# A nanobody interface with a bacterial CBS domain-containing protein

## The starting interface

The starting design was a 115-residue nanobody that met its target, a bacterial CBS domain-containing protein, with all three complementarity-determining regions (CDRs) and part of its framework. The structures and binding outcomes described here all came from computation, not measurement.

Target sequence: MKISEVLDKIGNIPYLAISSDCALNEATEKIAGIRQPRSIYVMDKQGRLQGTLSLGVLIREVIAARHKPQFGVRSLLTRITSEHVADIMDKHVIYAQRDDDLDKVLKRMIFHNIKEIPVVDEDQRIIGNVGILDLWRLVE

Starting nanobody: QVQLVESGGGLVQAGGSLRLSCAASGFTFSEAIIYWYRQAPGKEREWVAAINLRLDLTEYADSVKGRFTISRDNAKNTVYLQMNSLKPEDTAVYYCYVFPDYYYWGQGTQVTVSA

Structure prediction before any mutation:
């Protein structure tokens, strides 16, 4: 079974797409209010997958005022308006292609300890998002 | 608290070998996934290889398959990258990187392969 057939059969899991040139303060606002964790995929202007972003990393790099007393709110705001998502994203992009076999994708997800994986077309554009448990259910 | 220290870089002629080390601390080594990346001057960092320490599985970029091998020493909390049949295009600063809980990079070690 191919991943494109999985998408047709079960649909895709919701995910957050964000631009690589998005400023960190804008990224924080887009993520604010999310009640449940979502995979965060980073794209270029053409919609091509460039990386992934961990909410934990974003919080530590942008919002977490560590226990350093001299790190002021003004200094933090200056930092987050001058840096972009591309500066902190994980560029090691783990993805599936539409024609990949289900078992190959499942093994890849197990290796990288990931629960969701973006699916891309031949132009590297995101066409869906699949979960490890959904793939497991379809393994014969 | 997380720390990754790369070592073992140097100057080598094409066709030669080097072994890089990534000494790790500040996290549960046996549960981690350690990645090797490299960055040539003026280029983006690119993935080279990875080891899932929990599952004892390895993965390599196509450009290094058959030439590079990852291994580990649990007693030293260290991952090694054995680089054989080196080419001038392998010249870069090599970094190790730890996942899943941190995006933490070491300081890197320079590898220079002369023609």
């Amino acid at each position: 079974m191919k991943i494109s057939e999985v998408l047709d059969k079960i649909g895709n899991i919701p995910y957050l797409a964000i631009s690589s040139d998005c400023a960190l303060n804008e990224a924080t606002e887009k993520i604010a209010g999310i009640r449940q964790p979502r995979s965060i995929y980073v794209m270029d202007k053409q919609g091509r997958l460039q990386g992934t972003l961990s909410l934990g990393v974003l919080i530590r790099e942008v919002i977490a005022a560590r226990h350093k007393p001299q790190f002021g709110v003004r200094s933090l705001l200056t930092r987050i308006t001058s840096e972009h998502v591309a500066d902190i994203m994980d560029k090691h992009v783990i993805y599936a292609q539409r024609d990949d076999d289900l078992d190959k994708v499942l093994k890849r997800m197990i290796f990288h300890n990931i629960k969701e994986i973006p699916v891309v077309d031949e132009d590297q554009r995101i066409i869906g998002n699949v979960g490890i448990l959904d793939l497991w259910r379809l393994v014969e | 608290q997380v720390q990754l220290v790369e070592s073992g870089g140097g100057l080598v002629q094409a066709g030669g070998s080097l072994r890089l080390s990534c000494a790790a601390s500040g996290f549960t080594f046996s549960e981690a996934i350690i990645y090797w990346y490299r960055q040539a001057p003026g280029k983006e960092r690119e993935w080279v290889a990875a080891i899932n320490l929990r599952l004892d599985l390895t993965e390599y970029a196509d450009s290094v398959k058959g030439r590079f091998t990852i291994s580990r020493d649990n007693a030293k909390n260290t991952v090694y990258l054995q680089m054989n049949s080196l080419k001038p295009e392998d010249t870069a600063v090599y970094y190790c990187y730890v996942f899943p809980d941190y995006y933490y990079w070491g300081q890197g070690t320079q590898v220079t392969v002369s023609a």

Residues were numbered sequentially along each chain, not by an antibody scheme. In CDR2, Ala50, Asn52, Leu57 and Glu59 surrounded the target's helical Phe111. Tyr35 of CDR1 and the framework residues Tyr37 and Trp47 gathered around the target's His92, in a loop. CDR3 reached Asp90 of that target loop and the target helix bearing Val57 and Arg60.

At each step, a script made one or more substitutions in the current lead, meaning the best nanobody so far, and the variant was compared with that lead.

## CDR3 and its neighbours

The first step placed isoleucine in place of Leu57, tryptophan in place of Tyr97 and phenylalanine in place of Asp101. On the target, Leu57 had rested against Phe111, Tyr97 had hydrogen-bonded to Asp90, and the backbone of Asp101 had bonded to Arg60. Predicted binding was reduced. The variant could not be placed reliably, so its contacts were unknown and no single substitution could be blamed.

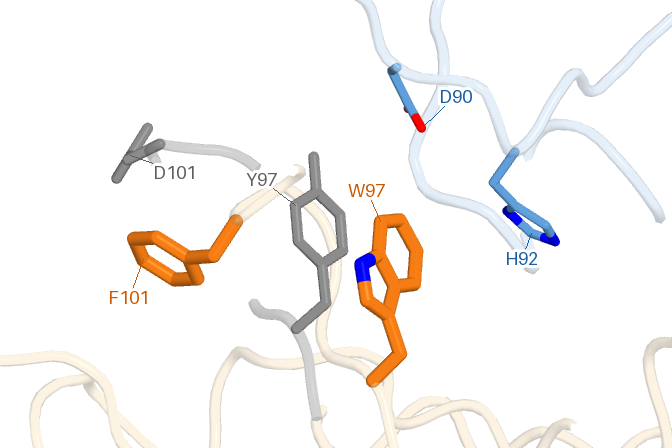
Tryptophan in place of Tyr97 and phenylalanine in place of Asp101, with target Asp90 and His92; in the close-ups, old side chains are gray, new ones orange and target residues blue. These views use one predicted model apiece and draw its polar contacts as dashes; the text counts only contacts that most of the models share.

The next variant had isoleucine in place of Leu55, alanine in place of Tyr97 and phenylalanine in place of Tyr103. Leu55 had touched the target's Ile110, and Tyr103 had lain across its Ser54, Val57 and Asp90. This design was inferior by the score, and its position was uncertain. Like the previous variant it lacked the Tyr97 hydroxyl that had bonded to target Asp90, a possible shared cause that neither step isolated.

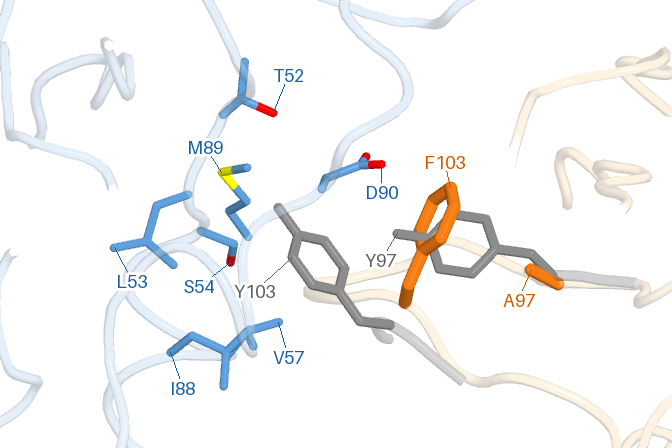
Phenylalanine in place of Tyr103 and alanine in place of Tyr97, overlaid on the earlier design's pose near target Val57 and Asp90.

Tryptophan in place of Asp101 was then paired with histidine in place of Tyr103, altering the residues that met the target's Arg60 and Val57. Predicted binding was essentially unchanged, and the starting design remained the current lead. Trp101 found no lasting partner, while His103 touched only target Val57. Neither original side chain therefore seemed indispensable.

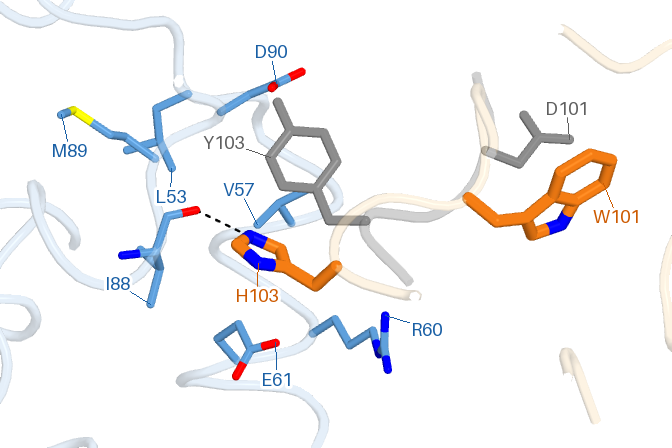
Histidine in place of Tyr103 and tryptophan in place of Asp101, with target Val57, Arg60 and Asp90.

Histidine in place of Tyr103 appeared again, with phenylalanine in place of Glu59 and valine in place of Phe99. Glu59 had formed a salt bridge with the target's Arg108, hydrogen-bonded to its His112 and touched its Phe111; Phe99 had only grazed target Asp90 and His112. The combination was inferior by the score and gave no dependable placement. Since His103 had just been tolerated, the other substitutions were the likelier causes.

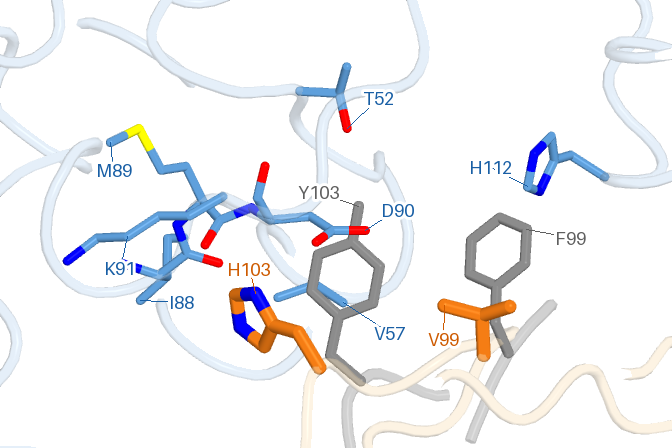
Histidine in place of Tyr103 and valine in place of Phe99, with target Val57, Asp90 and His112.

The following step combined histidine in place of Tyr103 with methionine in place of Ile34, a CDR1 residue with no regular target contact. The variant was about level by the score and was not retained. Met34 likewise stayed clear of the target, and His103 merely brushed target Arg60. The tyrosine's broader contact had apparently contributed little.

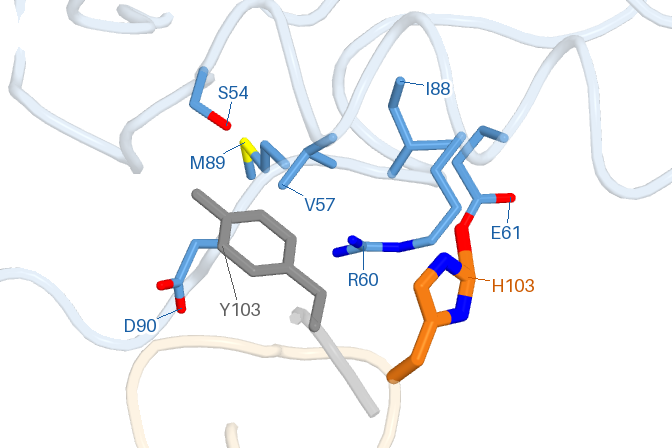
Histidine in place of Tyr103, with target Ser54, Val57, Arg60 and Asp90.

## The surface around target His92, Phe111 and His112

Tyrosine in place of Glu59 changed only the residue that had joined the target's Arg108, Phe111 and His112. Predicted binding was reduced, and no trustworthy complex emerged. Both aromatic replacements at this position had now accompanied a loss, suggesting that the site preferred a slimmer, negatively charged hydrogen-bond acceptor.

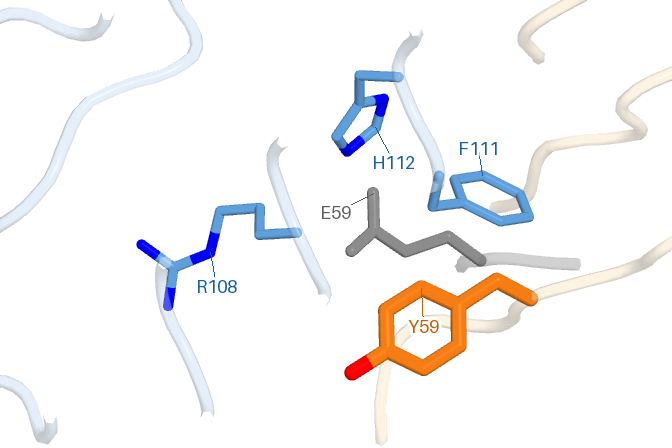
Tyrosine in place of Glu59, with target Arg108, Phe111 and His112.

Arginine in place of Tyr35 replaced a ring that had leaned on the target's His92 and hydrogen-bonded to its His112. By the score the result was inferior, with the binding position unresolved. A flexible, positive side chain probably could not serve both histidines as a flat ring with a hydroxyl had.

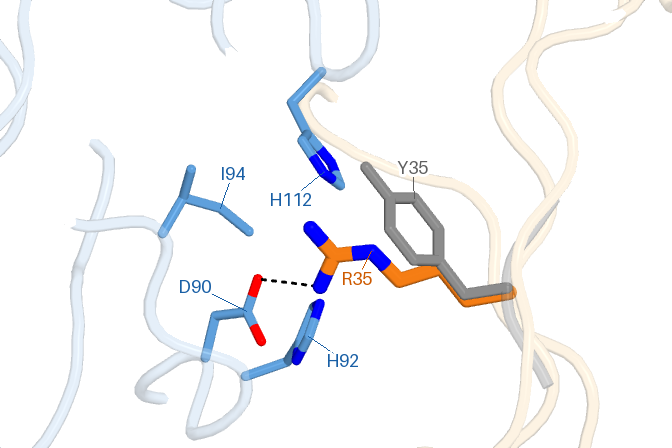
Arginine in place of Tyr35, with target Asp90, His92, Ile94 and His112.

Valine in place of Leu57 shortened a side chain that had lain against the target's Phe111. This substitution reduced predicted binding and left the placement in doubt. Valine is also hydrophobic, but it branches nearer the backbone and may have failed to reach the ring.

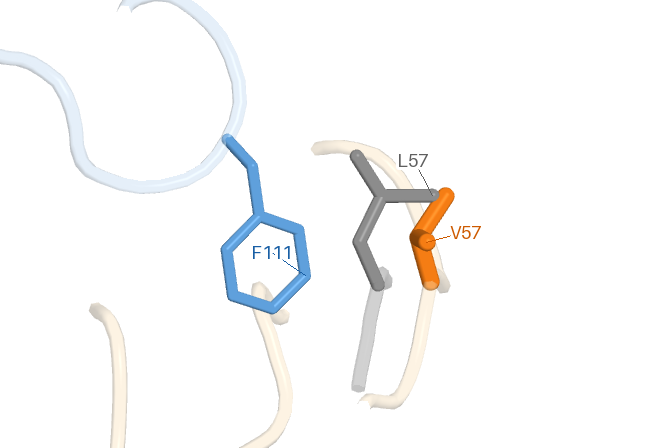
Valine in place of Leu57, beside target Phe111.

Another step introduced serine in place of Ala32, lysine in place of Arg54 and tyrosine in place of Phe99. Of the old residues, only Phe99 had met the target, and only lightly, at Asp90 and His112. Predicted binding was practically unchanged, so the current lead stood. Tyr99 settled against target Ile114 while Ser32 and Lys54 remained unengaged, as might be expected of conservative changes at the margins.

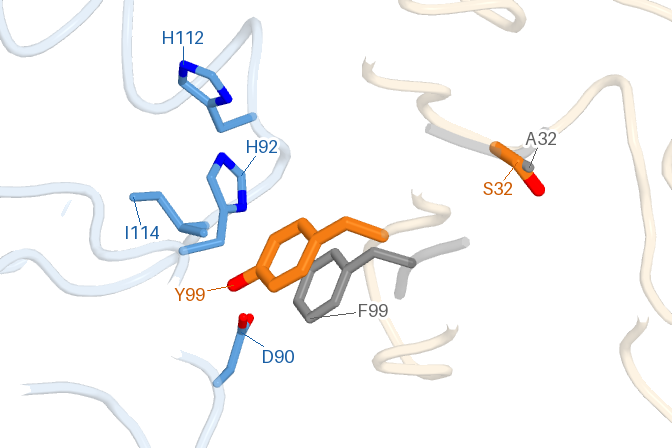
Tyrosine in place of Phe99 and serine in place of Ala32, with target Asp90, His92, His112 and Ile114.

## The end of CDR3 and the CDR2 contacts

Arginine in place of Tyr102 was next combined with arginine in place of Tyr103. The former tyrosine had no consistent partner, and the latter had covered target Ser54, Val57 and Asp90. Predicted binding was improved, and both arginines passed into the current lead. Arg102 skimmed the target's Arg60, whereas Arg103 lay against its Val57 and Ile88 and hydrogen-bonded to the backbone of its Ile88 and Met89. These backbone bonds offered a plausible explanation, although the two substitutions were not tested separately.

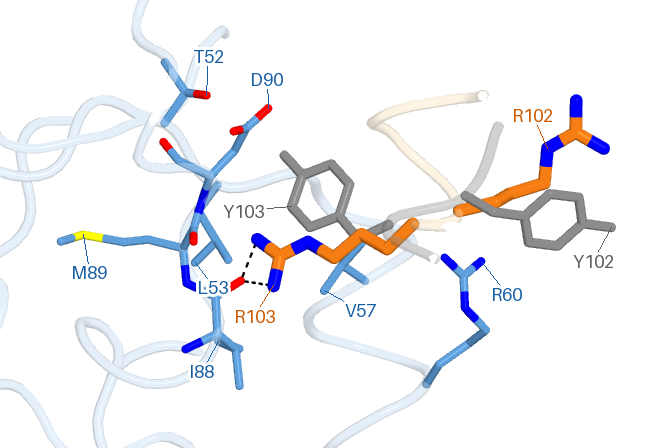
Arginine in place of both Tyr102 and Tyr103, with target Val57, Arg60, Ile88 and Met89.

Isoleucine in place of Asn52 altered a residue that had both touched the target's Phe111 and hydrogen-bonded to its backbone. The variant was far inferior by the score and could not be positioned with confidence. Isoleucine has no polar side-chain group, so the backbone bond was probably important, though a poor fit of the branched shape may have contributed.

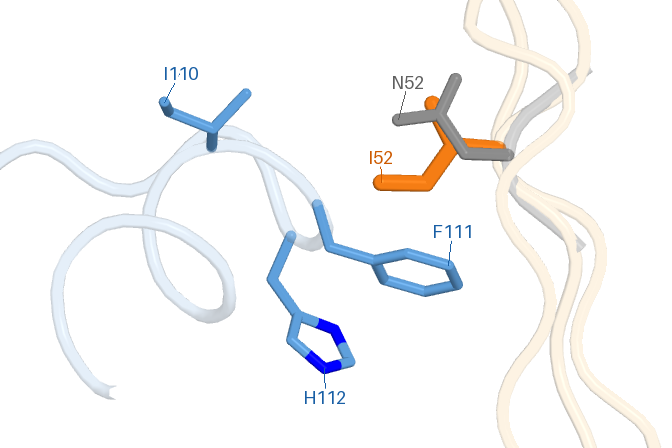
Isoleucine in place of Asn52, overlaid on the earlier design's pose near target Ile110, Phe111 and His112.

Phenylalanine in place of Leu57 came together with serine in place of Asp101, changing the residues that had met target Phe111 and Arg60. Predicted binding was greatly reduced, again without a reliable structure. Position 101 had tolerated tryptophan earlier, whereas every variant lacking Leu57 had lost ground. Crowding beside target Phe111 was thus a reasonable but unproven explanation.

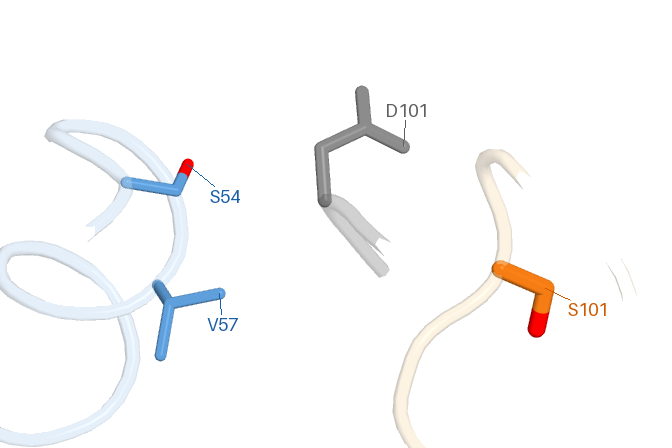
Serine in place of Asp101, overlaid on the earlier design's pose near target Ser54 and Val57.

## CDR3 along target residues 87 to 91

Histidine in place of Arg103 exchanged the side chain that had touched target Val57 and Ile88 and bonded to the backbone of Ile88 and Met89. This design was far superior by the score and became the current lead. The nanobody shifted, and His103 hydrogen-bonded to the backbone of target Asp87 and Met89 while contacting Asp87, Ile88 and Lys91. Tyr97 also gained contact with target Lys91, including a bond to its backbone, and Phe99 met target Met89.

The compact ring seemed to let CDR3 lie more closely along this stretch. Histidine had brought no gain in variants that retained Tyr102, so its benefit probably depended on the neighbouring Arg102.

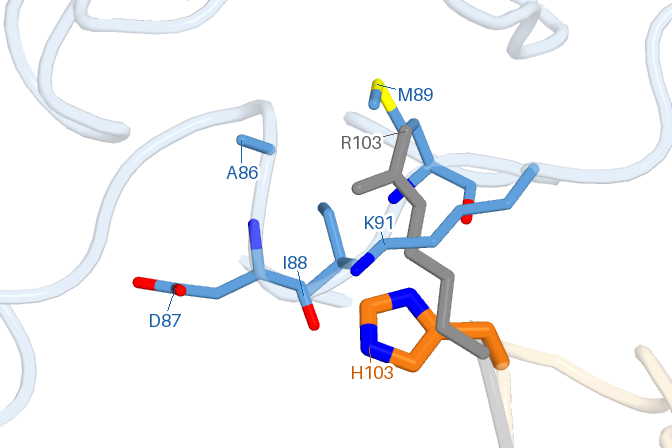
Histidine in place of Arg103, with the earlier binder overlaid on the variant's pose near target Asp87, Ile88, Met89 and Lys91.

Glycine in place of Phe99 removed the ring that now rested on the target's Met89 and Asp90. Predicted binding was sharply reduced. Gly99 made no persistent contact, and the nanobody moved. Although His103 gained a bond to target Asp90, Trp47 left target His92, Glu59 lost its bond to target His112, and Tyr97 lost its bond to the target's Lys91 backbone. The ring had apparently braced the wider interface, and glycine's flexibility may have added to the disruption.

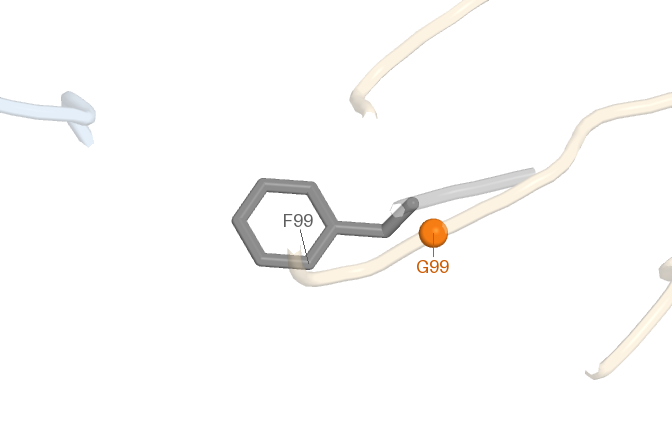
Glycine in place of Phe99, with the earlier binder overlaid on the variant's pose and no target residue near enough to be drawn.

A further step introduced tyrosine in place of Phe99, isoleucine in place of Pro100 and tryptophan in place of Asp101. Phe99 had lain on target Met89 and Asp90, Pro100 had no stable contact, and Asp101 had sat near the like-charged target Glu61. The variant was superior by the score, and all three substitutions were kept. Tyr99 preserved the ring's contacts, reached target Val57 and hydrogen-bonded to the target's Ile88 backbone. Trp101 lay against target Val57 and Arg60, while Ile100 remained unengaged.

Added contact and relief of charge repulsion could both have helped, but no substitution could be credited alone. Tyr99 and Trp101 had each appeared earlier without a gain, which suggested that they needed the remodelled CDR3.

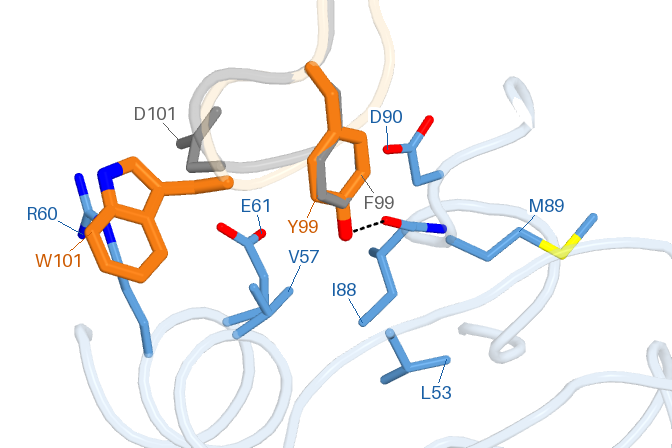
Tyrosine in place of Phe99 and tryptophan in place of Asp101, with target Val57, Arg60, Glu61, Ile88 and Met89.

## The resulting interface

That variant was the best overall, with a confidently modelled interface and predicted binding far improved over the start. It differed only in CDR3, at Tyr99, Ile100, Trp101, Arg102 and His103.

Final nanobody: QVQLVESGGGLVQAGGSLRLSCAASGFTFSEAIIYWYRQAPGKEREWVAAINLRLDLTEYADSVKGRFTISRDNAKNTVYLQMNSLKPEDTAVYYCYVYIWRHYWGQGTQVTVSA

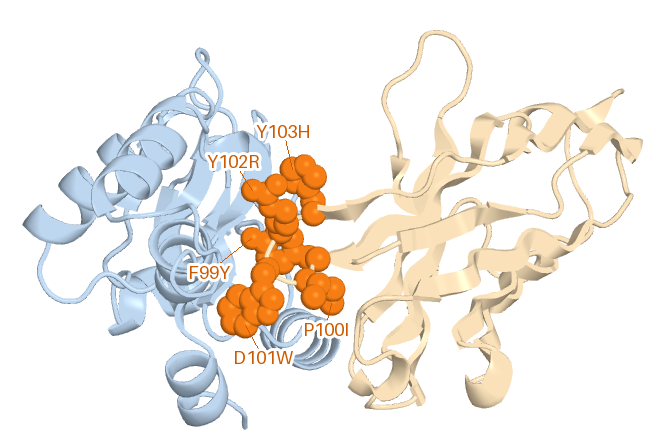
The whole final complex, with the target pale blue, the binder pale orange and the side chains that differ from the start shown as orange spheres.

The predictions favored a close fit around the target's Phe111, His112 and His92. On the nanobody, this meant a small hydrogen-bonding asparagine at 52, leucine at 57, glutamate at 59 and tyrosine at 35, supported by the unvaried Ile33, Tyr37, Trp47 and Ala50. They disfavored isoleucine at 52, valine at 57, an aromatic ring at 59 and arginine at 35.

Along target residues 87 to 91, the predictions favored rings able to hydrogen-bond to the backbone: tyrosines at nanobody positions 97 and 99, and histidine at 103 alongside Arg102, which ended up against target Ile88. With CDR3 so placed, they also appeared to favor a large aromatic residue at 101, covering target Val57 and Arg60, over an acid near target Glu61. The clearest change to avoid in this loop was removal of the ring at position 99.